# Reshaping a helical minibinder against a Spo0A domain

The target is the sporulation initiation factor Spo0A C-terminal domain-containing protein from Eubacteriales, possibly just one domain of it.

Target sequence: MDAEKYIVTKAMLQLGFTPGYNGFFFLRDAVLTTLRDPETLTLITKLIYAPLAKAYGTTAENIEKSIRKAASAVWNRNGGSEKTIAVLNSEYKYSDARPENRELISLICRFVEQAGETFDTDIRSRV

Starting binder: MSLKELFSEMEDVFVELMMEVEENEDKLSEEIIEKFSELQKEFPDFFDEFVDEEDDDGDDDDDYEIREKMEEFIEKMRKLIEEVKKESKNN

Structure prediction before any mutation:
Amino acid sequence: MDAEKYIVTKAMLQLGFTPGYNGFFFLRDAVLTTLRDPETLTLITKLIYAPLAKAYGTTAENIEKSIRKAASAVWNRNGGSEKTIAVLNSEYKYSDARPENRELISLICRFVEQAGETFDTDIRSRV
Amino acid sequence: MSLKELFSEMEDVFVELMMEVEENEDKLSEEIIEKFSELQKEFPDFFDEFVDEEDDDGDDDDDYEIREKMEEFIEKMRKLIEEVKKESKNN
Repeated sequence: MDAEKYIVTKAMLQLGFTPGYNGFFFLRDAVLTTLRDPETLTLITKLIYAPLAKAYGTTAENIEKSIRKAASAVWNRNGGSEKTIAVLNSEYKYSDARPENRELISLICRFVEQAGETFDTDIRSRV
Repeated sequence: MSLKELFSEMEDVFVELMMEVEENEDKLSEEIIEKFSELQKEFPDFFDEFVDEEDDDGDDDDDYEIREKMEEFIEKMRKLIEEVKKESKNN
């Protein structure tokens, strides 16, 4: 079992993302790619969407649209325009407009790193 | 078990189910894929209900209904995990 994939998947559930097969998995894999190499996010279409499109047998446009749709579902859930996502409330307030995919991926990476930093610090602190 | 601990268990079991389905997707019947899809649609409702209940000071007697629903949902997921494992062995 891939521990990084598990951690990112659980983090996305905690952030309120609903797993559909496509947009959820595309976003998860985009976050994994960025955690491993943050420079990929600077060229998101070439270094994230295109490789995912090849892996999933689809187009970079469909990858982008599916991620955007998944994000829209989170920001529009229950009709709450002022809803603050509790897990992000210390660093990010929900706004009237959802973040673009690049910013969203960055926020999720930060959330995952905060959780992993806590576990890594506790586990690796010896000697 | 606290409501927070139960919700965390529900999250863990769901992640396990997702990874089992993804790993074996080509071997699974459409029936199992559809059952998983139904659970995916149901999960967000618990997230919204849990957030609201946590704000009410954690009165355990008032939390009884959501605990029962979460336990039933966890059981559905555990049964589906076993179905996925069984079907992946047969294929």

Every structure and outcome here is a computed prediction, with no experimental check.

## The charged and hydrophobic contacts of helices 1 and 2

The starting binder is our reference, and the first design changes its first helix with Glu11Tyr, Asp12His and Val21Ala. Glu11 grazes target Lys10, Leu13 and Gln14, Asp12 hydrogen-bonds to target Tyr6 and pairs with Lys10, and Val21 has no stable partner. The predicted interaction suffers. No reliable bound arrangement emerges, so the new contacts are unknown and the reference stands.

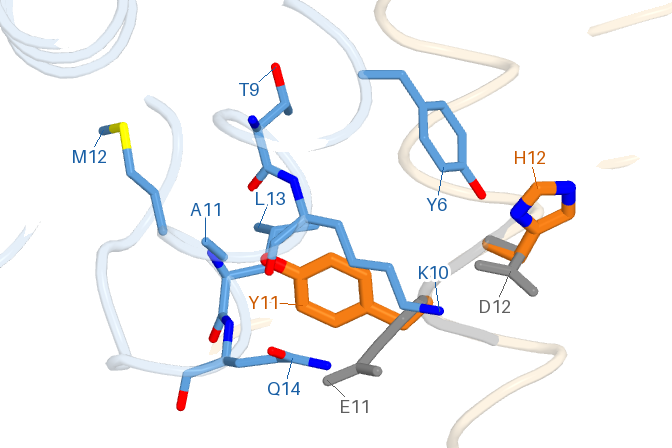
Glu11Tyr and Asp12His overlaid on the reference pose near target Tyr6, Lys10 and Gln14, with old side chains gray, new ones orange and target residues blue. Only one of the repeated predictions is pictured each time, with dashes for its possible hydrogen bonds; the text follows the consensus of the predictions, so the two can differ.

Next come Val15Gly, Ile33Trp and Phe43Trp. Val15 nestles against target Tyr6, Thr9 and Lys10, Phe43 meets target Leu13, and Ile33 is outside the interface. The prediction flags a possible affinity loss. The binder's placement is uncertain, though glycine could loosen helix 1 and tryptophan could crowd its neighbors.

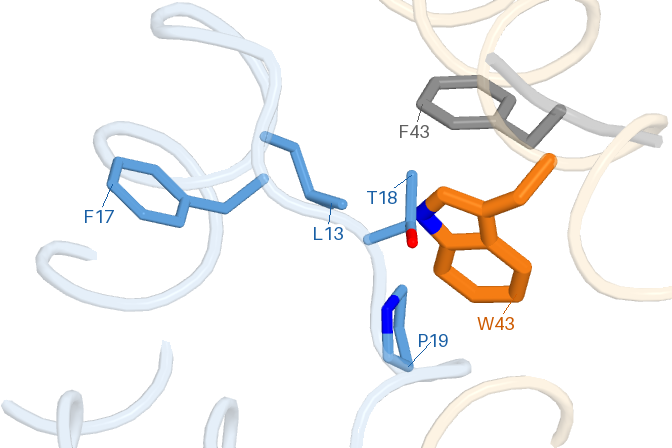
Phe43Trp beside target Leu13, Phe17, Thr18 and Pro19.

Another design combines Glu11Arg, Glu22Ala and Phe36Tyr. Glu11 is peripheral and Phe36 has no lasting contact, while Glu22 lies against target Phe25 and forms a salt bridge with Arg28. With these mutations, predicted binding declines. The docking is again unresolved. Removing the salt bridge and putting a positive charge near target Lys10 are both plausible costs.

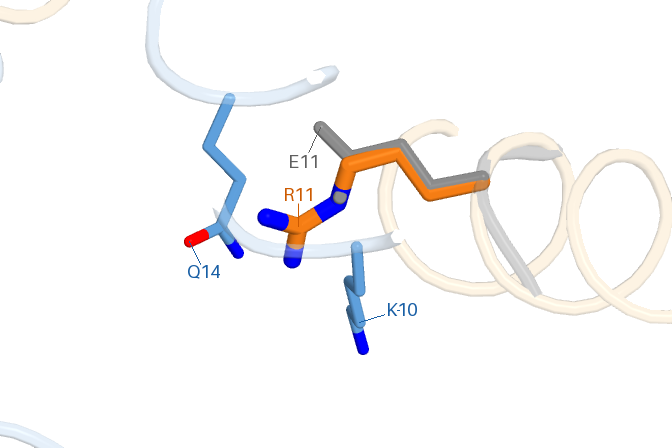
Glu11Arg overlaid on the reference pose near target Lys10 and Gln14.

Asp12Gln, Phe43His and Phe47Glu replace the partner of target Tyr6 and Lys10 along with two helix 2 rings: Phe43 covers target Leu13, and Phe47 rests against Gln14 and Gly16. The modelled interaction suffers. There is no dependable complex to inspect, but polar replacements would be expected to weaken this hydrophobic surface.

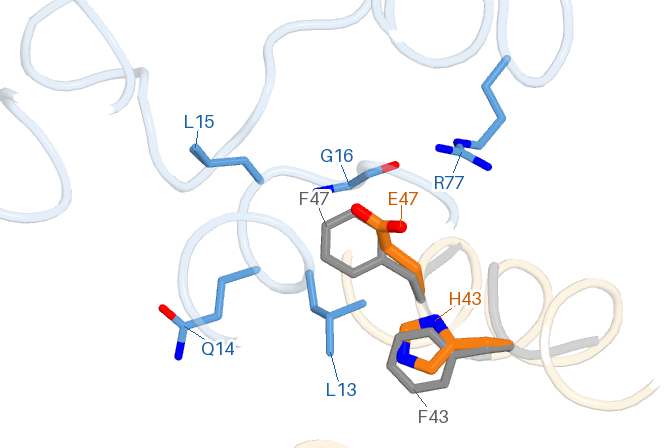
Phe47Glu and Phe43His overlaid on the reference pose around target Leu13, Gln14, Gly16 and Arg77.

Ser8Gln, Asp12Tyr and Asp48Ser follow. Ser8 brushes target Lys10, Asp12 bonds with target Tyr6 and Lys10, and Asp48 skims target Arg77 and Asn78. A loss of affinity is predicted. The pose is unsettled here too. Each replacement of Asp12 so far has been larger, which may suggest limited room, although other mutations always accompany it.

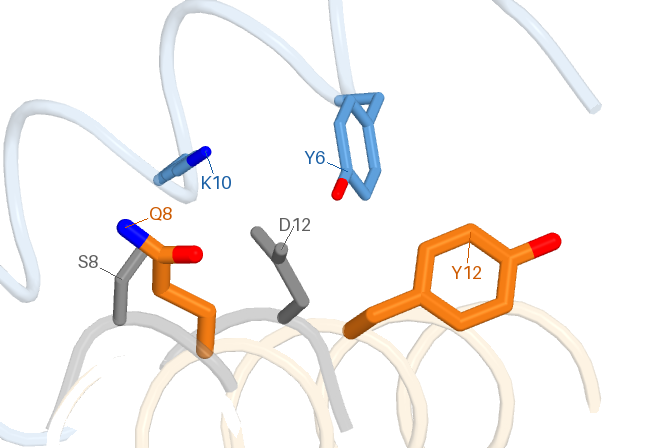
Asp12Tyr and Ser8Gln near target Tyr6 and Lys10.

The next design carries Met19Leu, Asp48Asn and Asp55Ser. Met19 spans target Met1, Lys5 and Tyr6, Asp48 sits loosely by target Arg77 and Asn78, and Asp55 makes no regular contact. Predicted binding improves, and this design becomes the reference. Leu19 concentrates on Tyr6, Asn48 also grazes target Lys83, and Ser55 stays free. Leucine's lower flexibility or the reduced negative charge might help, but the contacts offer no clear explanation.

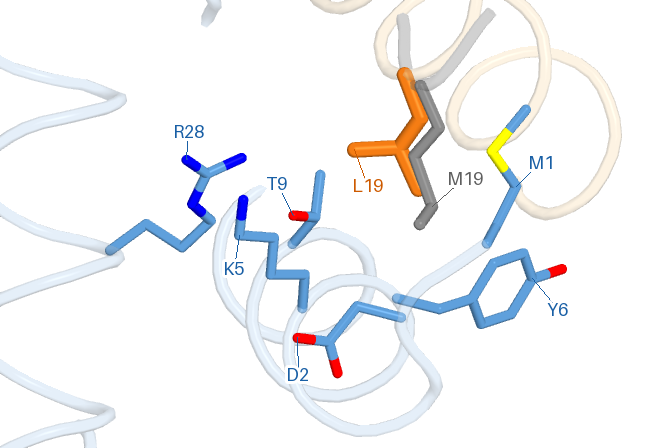
Met19Leu among target Met1, Lys5, Tyr6 and Thr9.

## Along the face of helix 1

Glu20Asp, Glu22Tyr and Glu23Tyr alter neighboring glutamates, of which only Glu22 engages the target, at Phe25 and Arg28. The predicted interaction suffers badly. No trustworthy binding mode is found. The lost salt bridge is one suspect, and aspartate's poorer helix propensity is another.

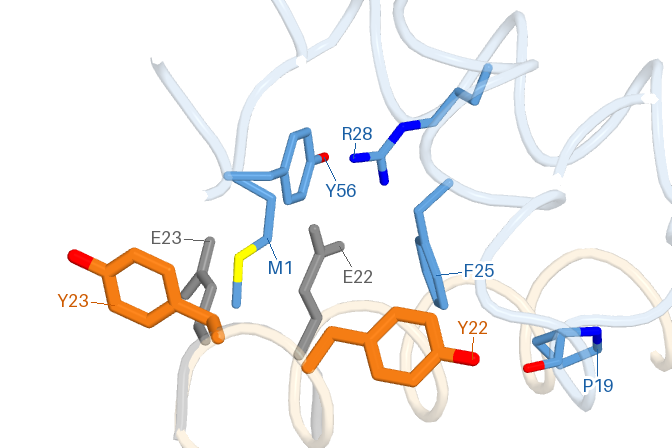
Glu22Tyr and Glu23Tyr overlaid on the reference pose near target Met1, Phe25 and Arg28.

Now consider Glu11Ala, Asp12Gly and Glu16Val. In this reference, Glu11 lies against target Lys10 and hydrogen-bonds to Gln14, Asp12 holds target Tyr6 and Lys10, and Glu16 has no fixed partner. The prediction flags a possible affinity gain, so all three mutations are kept. Ala11 and Gly12 make only glancing contacts, while Val16 settles against target Met1 and Tyr6. Smaller side chains may let the helix sit closer, and valine adds nonpolar contact, though their shares cannot be separated. Evidently the Asp12 salt bridge is dispensable in this setting.

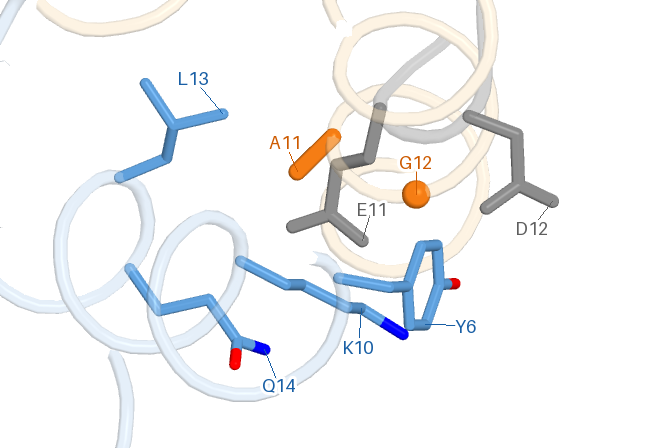
Glu11Ala and Asp12Gly facing target Tyr6, Lys10, Leu13 and Gln14.

Lys4Phe, Val15Asn and Met18Phe affect three contact points. Lys4 hydrogen-bonds to the backbone of target Leu88, Val15 fits among target Tyr6, Thr9, Lys10 and Leu13, and Met18 reaches target Thr9, Pro19, Phe24 and Phe25. Computed binding declines sharply. The binder adopts a different pose: Phe4 is disengaged, Asn15 hydrogen-bonds to target Thr18 and the Phe17 backbone, and Phe18 retains only Pro19 and Phe25. The new hydrogen bonds apparently cannot replace the original close fit.

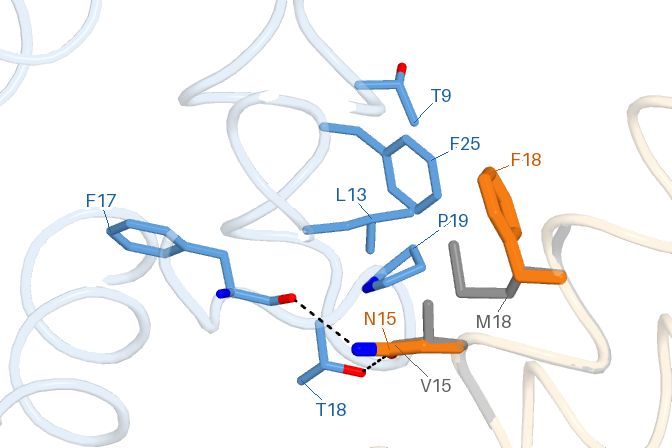
Val15Asn and Met18Phe, with the old binder overlaid on the new pose, near target Leu13, Thr18, Pro19 and Phe25.

## Around target Thr9, Leu13 and Pro19

Phe14Tyr adds a hydroxyl to a binder ring that lies across target Leu13 and Pro19. The predicted interaction suffers. Tyr14 keeps both contacts, but binder Gln40 loses its packing with Pro19. The hydroxyl probably fits poorly in this nonpolar spot, where it gains no hydrogen bond to the target.

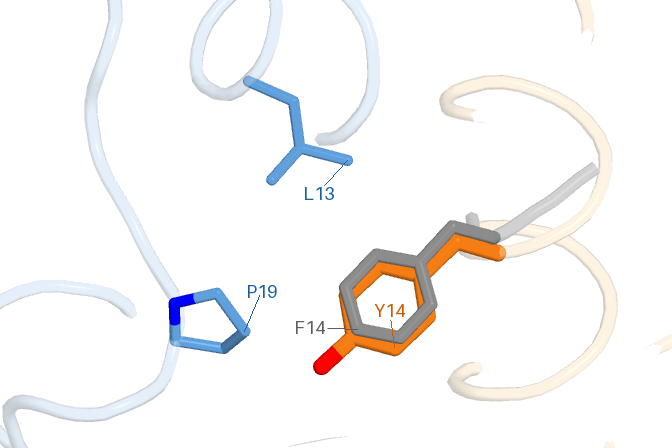
Phe14Tyr against target Leu13 and Pro19.

Val15Ile adds one carbon to the side chain surrounded by target Tyr6, Thr9, Lys10 and Leu13. The prediction flags a large affinity loss. Ile15 touches the same residues, but the pose shifts, separating binder Ser8 from target Lys10 and binder Val16 from target Met1. The extra bulk seems to wedge the helix away.

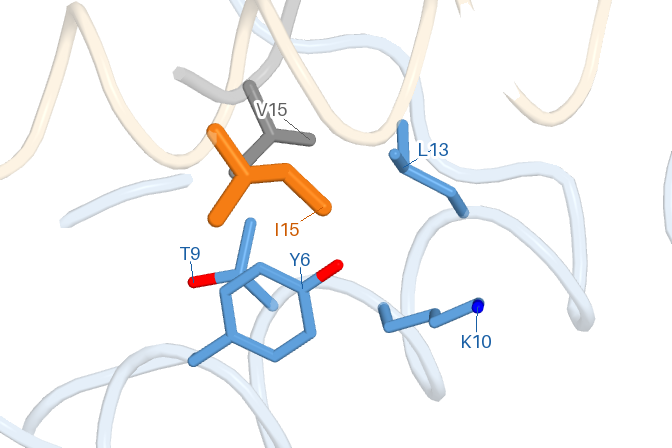
Val15Ile among target Tyr6, Thr9, Lys10 and Leu13.

On helix 2, Gln40Tyr replaces a residue that leans on target Pro19. Once it is introduced, predicted binding declines. Tyr40 contacts target Pro19 and Gly20 and hydrogen-bonds to the backbone of both. These added contacts do not explain the decline, and they show that a busier interface need not be a better one.

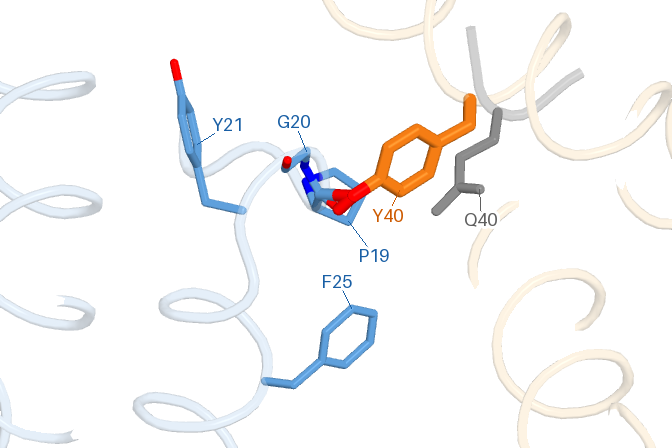
Gln40Tyr near target Pro19, Gly20, Tyr21 and Phe25.

Val15Ala trims the side chain held by target Tyr6, Thr9, Lys10 and Leu13. The predicted interaction benefits greatly, and this design becomes the reference. Ala15 gives up Leu13 but keeps the other partners. Together with the isoleucine result, this suggests a shallow site where a methyl group lets the helices nest and larger groups hold them apart. Alanine also favors helix formation.

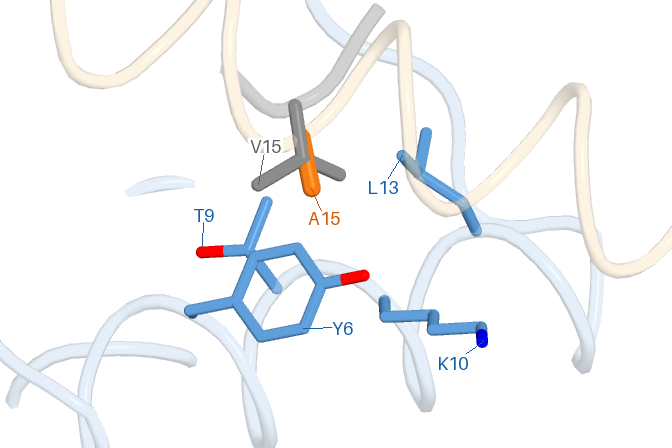
Val15Ala facing target Tyr6, Thr9, Lys10 and Leu13.

## Helix 2 and the adjoining helix 1 surface

The next design has Pro44Glu, Asp52Thr and Glu72Ser. Pro44 rests on target Thr18, Asp52 just reaches target Lys83, and Glu72, on helix 3, is clear of the target. The forecast is a possible affinity loss. Glu44 still meets Thr18, Thr52 and Ser72 have no lasting partners, and binder Phe47 trades target Leu15 for Arg77. Helix 2 may be sitting slightly differently.

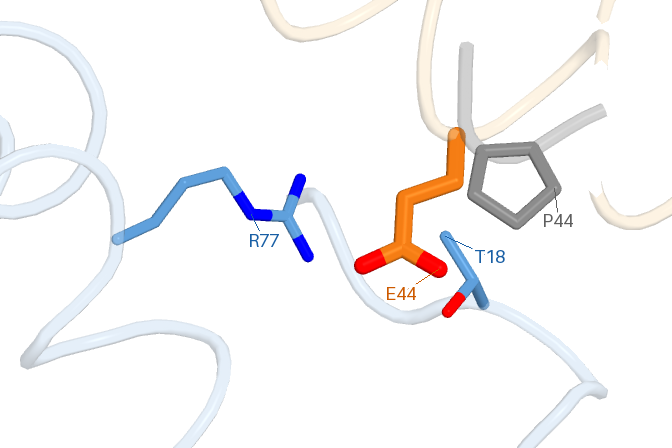
Pro44Glu near target Thr18 and Arg77.

Ala15Val, Gln40Arg and Pro44Ala arrive together. Ala15 faces target Tyr6, Thr9 and Lys10, while Gln40 and Pro44 touch target Pro19 and Thr18, respectively. Modelled binding declines steeply. Val15 keeps the same neighbors, Arg40 reaches target Phe25 and hydrogen-bonds to the Pro19 backbone, and Ala44 only skims Thr18 and Gly20. The pose moves, taking binder Phe14 and Met18 off target Leu13. Restoring valine probably contributes, given the earlier single mutation.

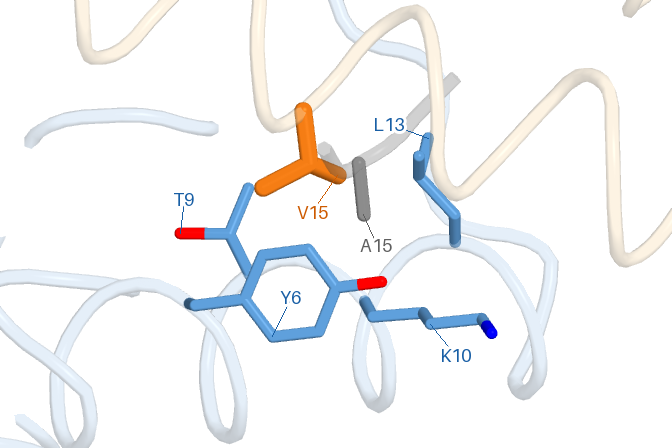
Ala15Val among target Tyr6, Thr9, Lys10 and Leu13.

Ala11Met, Glu22Phe and Asn48Gly span both helices. Ala11 lightly brushes target Lys10, Leu13 and Gln14, Glu22 pairs with target Arg28, and Asn48 now hydrogen-bonds to target Arg77. The predicted interaction suffers heavily. Met11 presses against Leu13 and Gln14 and Phe22 meets target Phe25, but Gly48 is disengaged and binder Pro44 leaves target Thr18. The added hydrophobic contact seems a poor exchange for the lost polar links.

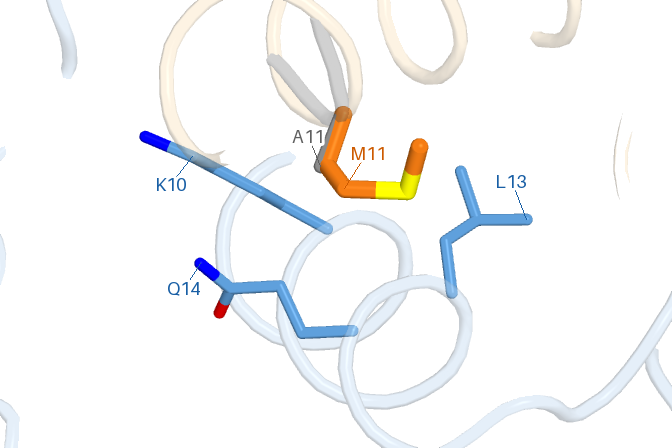
Ala11Met, with the old binder overlaid on the new pose, near target Lys10, Leu13 and Gln14.

Met18Leu changes a central binder residue that touches target Thr9, Leu13, Pro19, Phe24 and Phe25. The prediction suggests little effect on affinity, so the reference keeps methionine. Leu18 loses Thr9 and Leu13 but still covers Pro19 and both rings, which may be the essential job here.

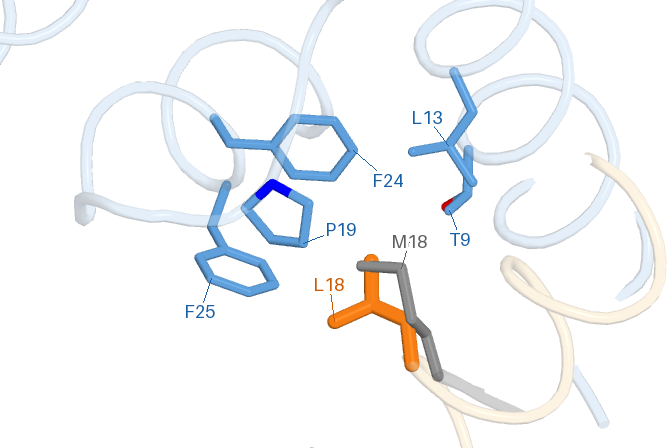
Met18Leu among target Thr9, Leu13, Pro19, Phe24 and Phe25.

In Val16Glu, Gln40Ile and Asn48Ser, the outgoing valine touches target Met1 and Tyr6, the glutamine touches target Pro19, and the asparagine bonds to target Arg77. Predicted binding holds steady, and the reference is retained. Glu16 keeps Met1, Ile40 keeps Pro19, Ser48 lets go, and the backbone of binder Gly12 gains a hydrogen bond to Tyr6. These positions appear tolerant, although gains and losses could be cancelling.

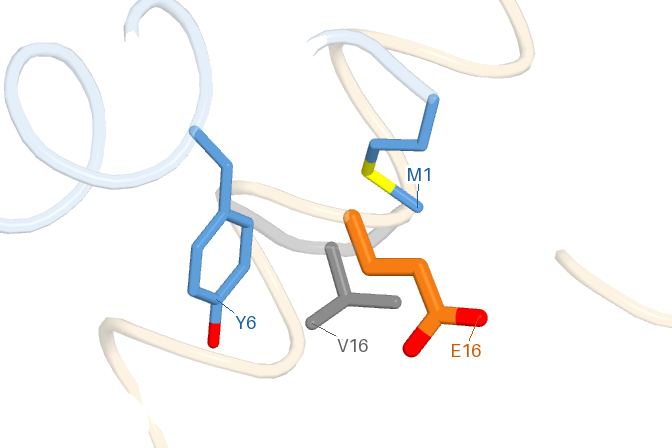
Val16Glu beside target Met1 and Tyr6.

Pro44Glu is now tried alone, replacing the ring that rests on target Thr18. The computed interaction suffers. Glu44 still touches Thr18, so the contacts leave the cause open. Proline may shape helix 2 usefully, and this mutation could account for the earlier decline with Asp52Thr and Glu72Ser.

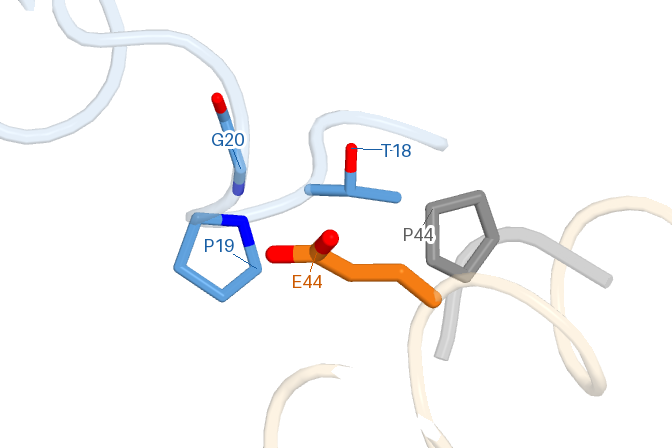
Pro44Glu near target Thr18, Pro19 and Gly20.

## The whole interface

The best design is the reference established by Val15Ala, which also carries Glu11Ala, Asp12Gly, Glu16Val, Met19Leu, Asp48Asn and Asp55Ser. Its interface is confidently modelled, and its predicted binding is far better than the starting binder's.

Final binder: MSLKELFSEMAGVFAVLMLEVEENEDKLSEEIIEKFSELQKEFPDFFNEFVDEESDDGDDDDDYEIREKMEEFIEKMRKLIEEVKKESKNN

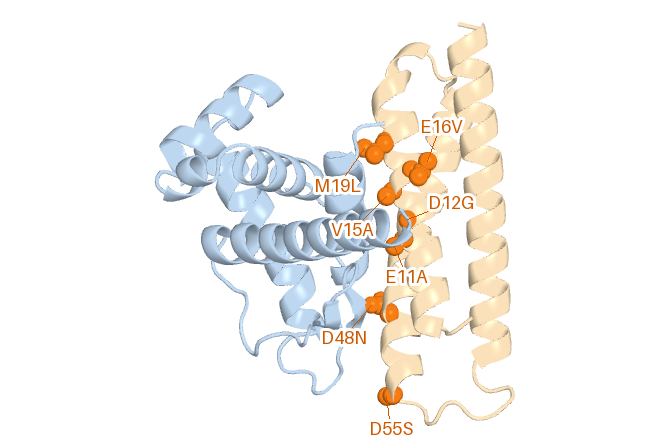
The final complex, with the target pale blue, the binder pale orange and side chains that differ from the start as orange spheres.

The predictions favor a binder whose first helix lies close against target Tyr6, Thr9 and Lys10. Alanine at binder position 15 is the clearest preference. Small residues at 11 and 12 also appear suitable, though they were only tested together and alongside Val16.

Around that close approach, the favored side chains are nonpolar: Phe14 and Phe43 at target Leu13, methionine or leucine at 18 over target Pro19, Phe24 and Phe25, and Leu19 by target Tyr6. On helix 2, Pro44 meets target Thr18 and Phe47 covers target Leu15 and Gly16. Binder Glu22 is worth keeping opposite target Arg28, since every design lacking it fares worse, albeit with other mutations present. Positions 16 and 48 seem more forgiving.

The predictions argue against anything larger than alanine at 15, tyrosine at 14 or 40, and glutamate at 44. For this target, they reward a close fit more than additional contacts.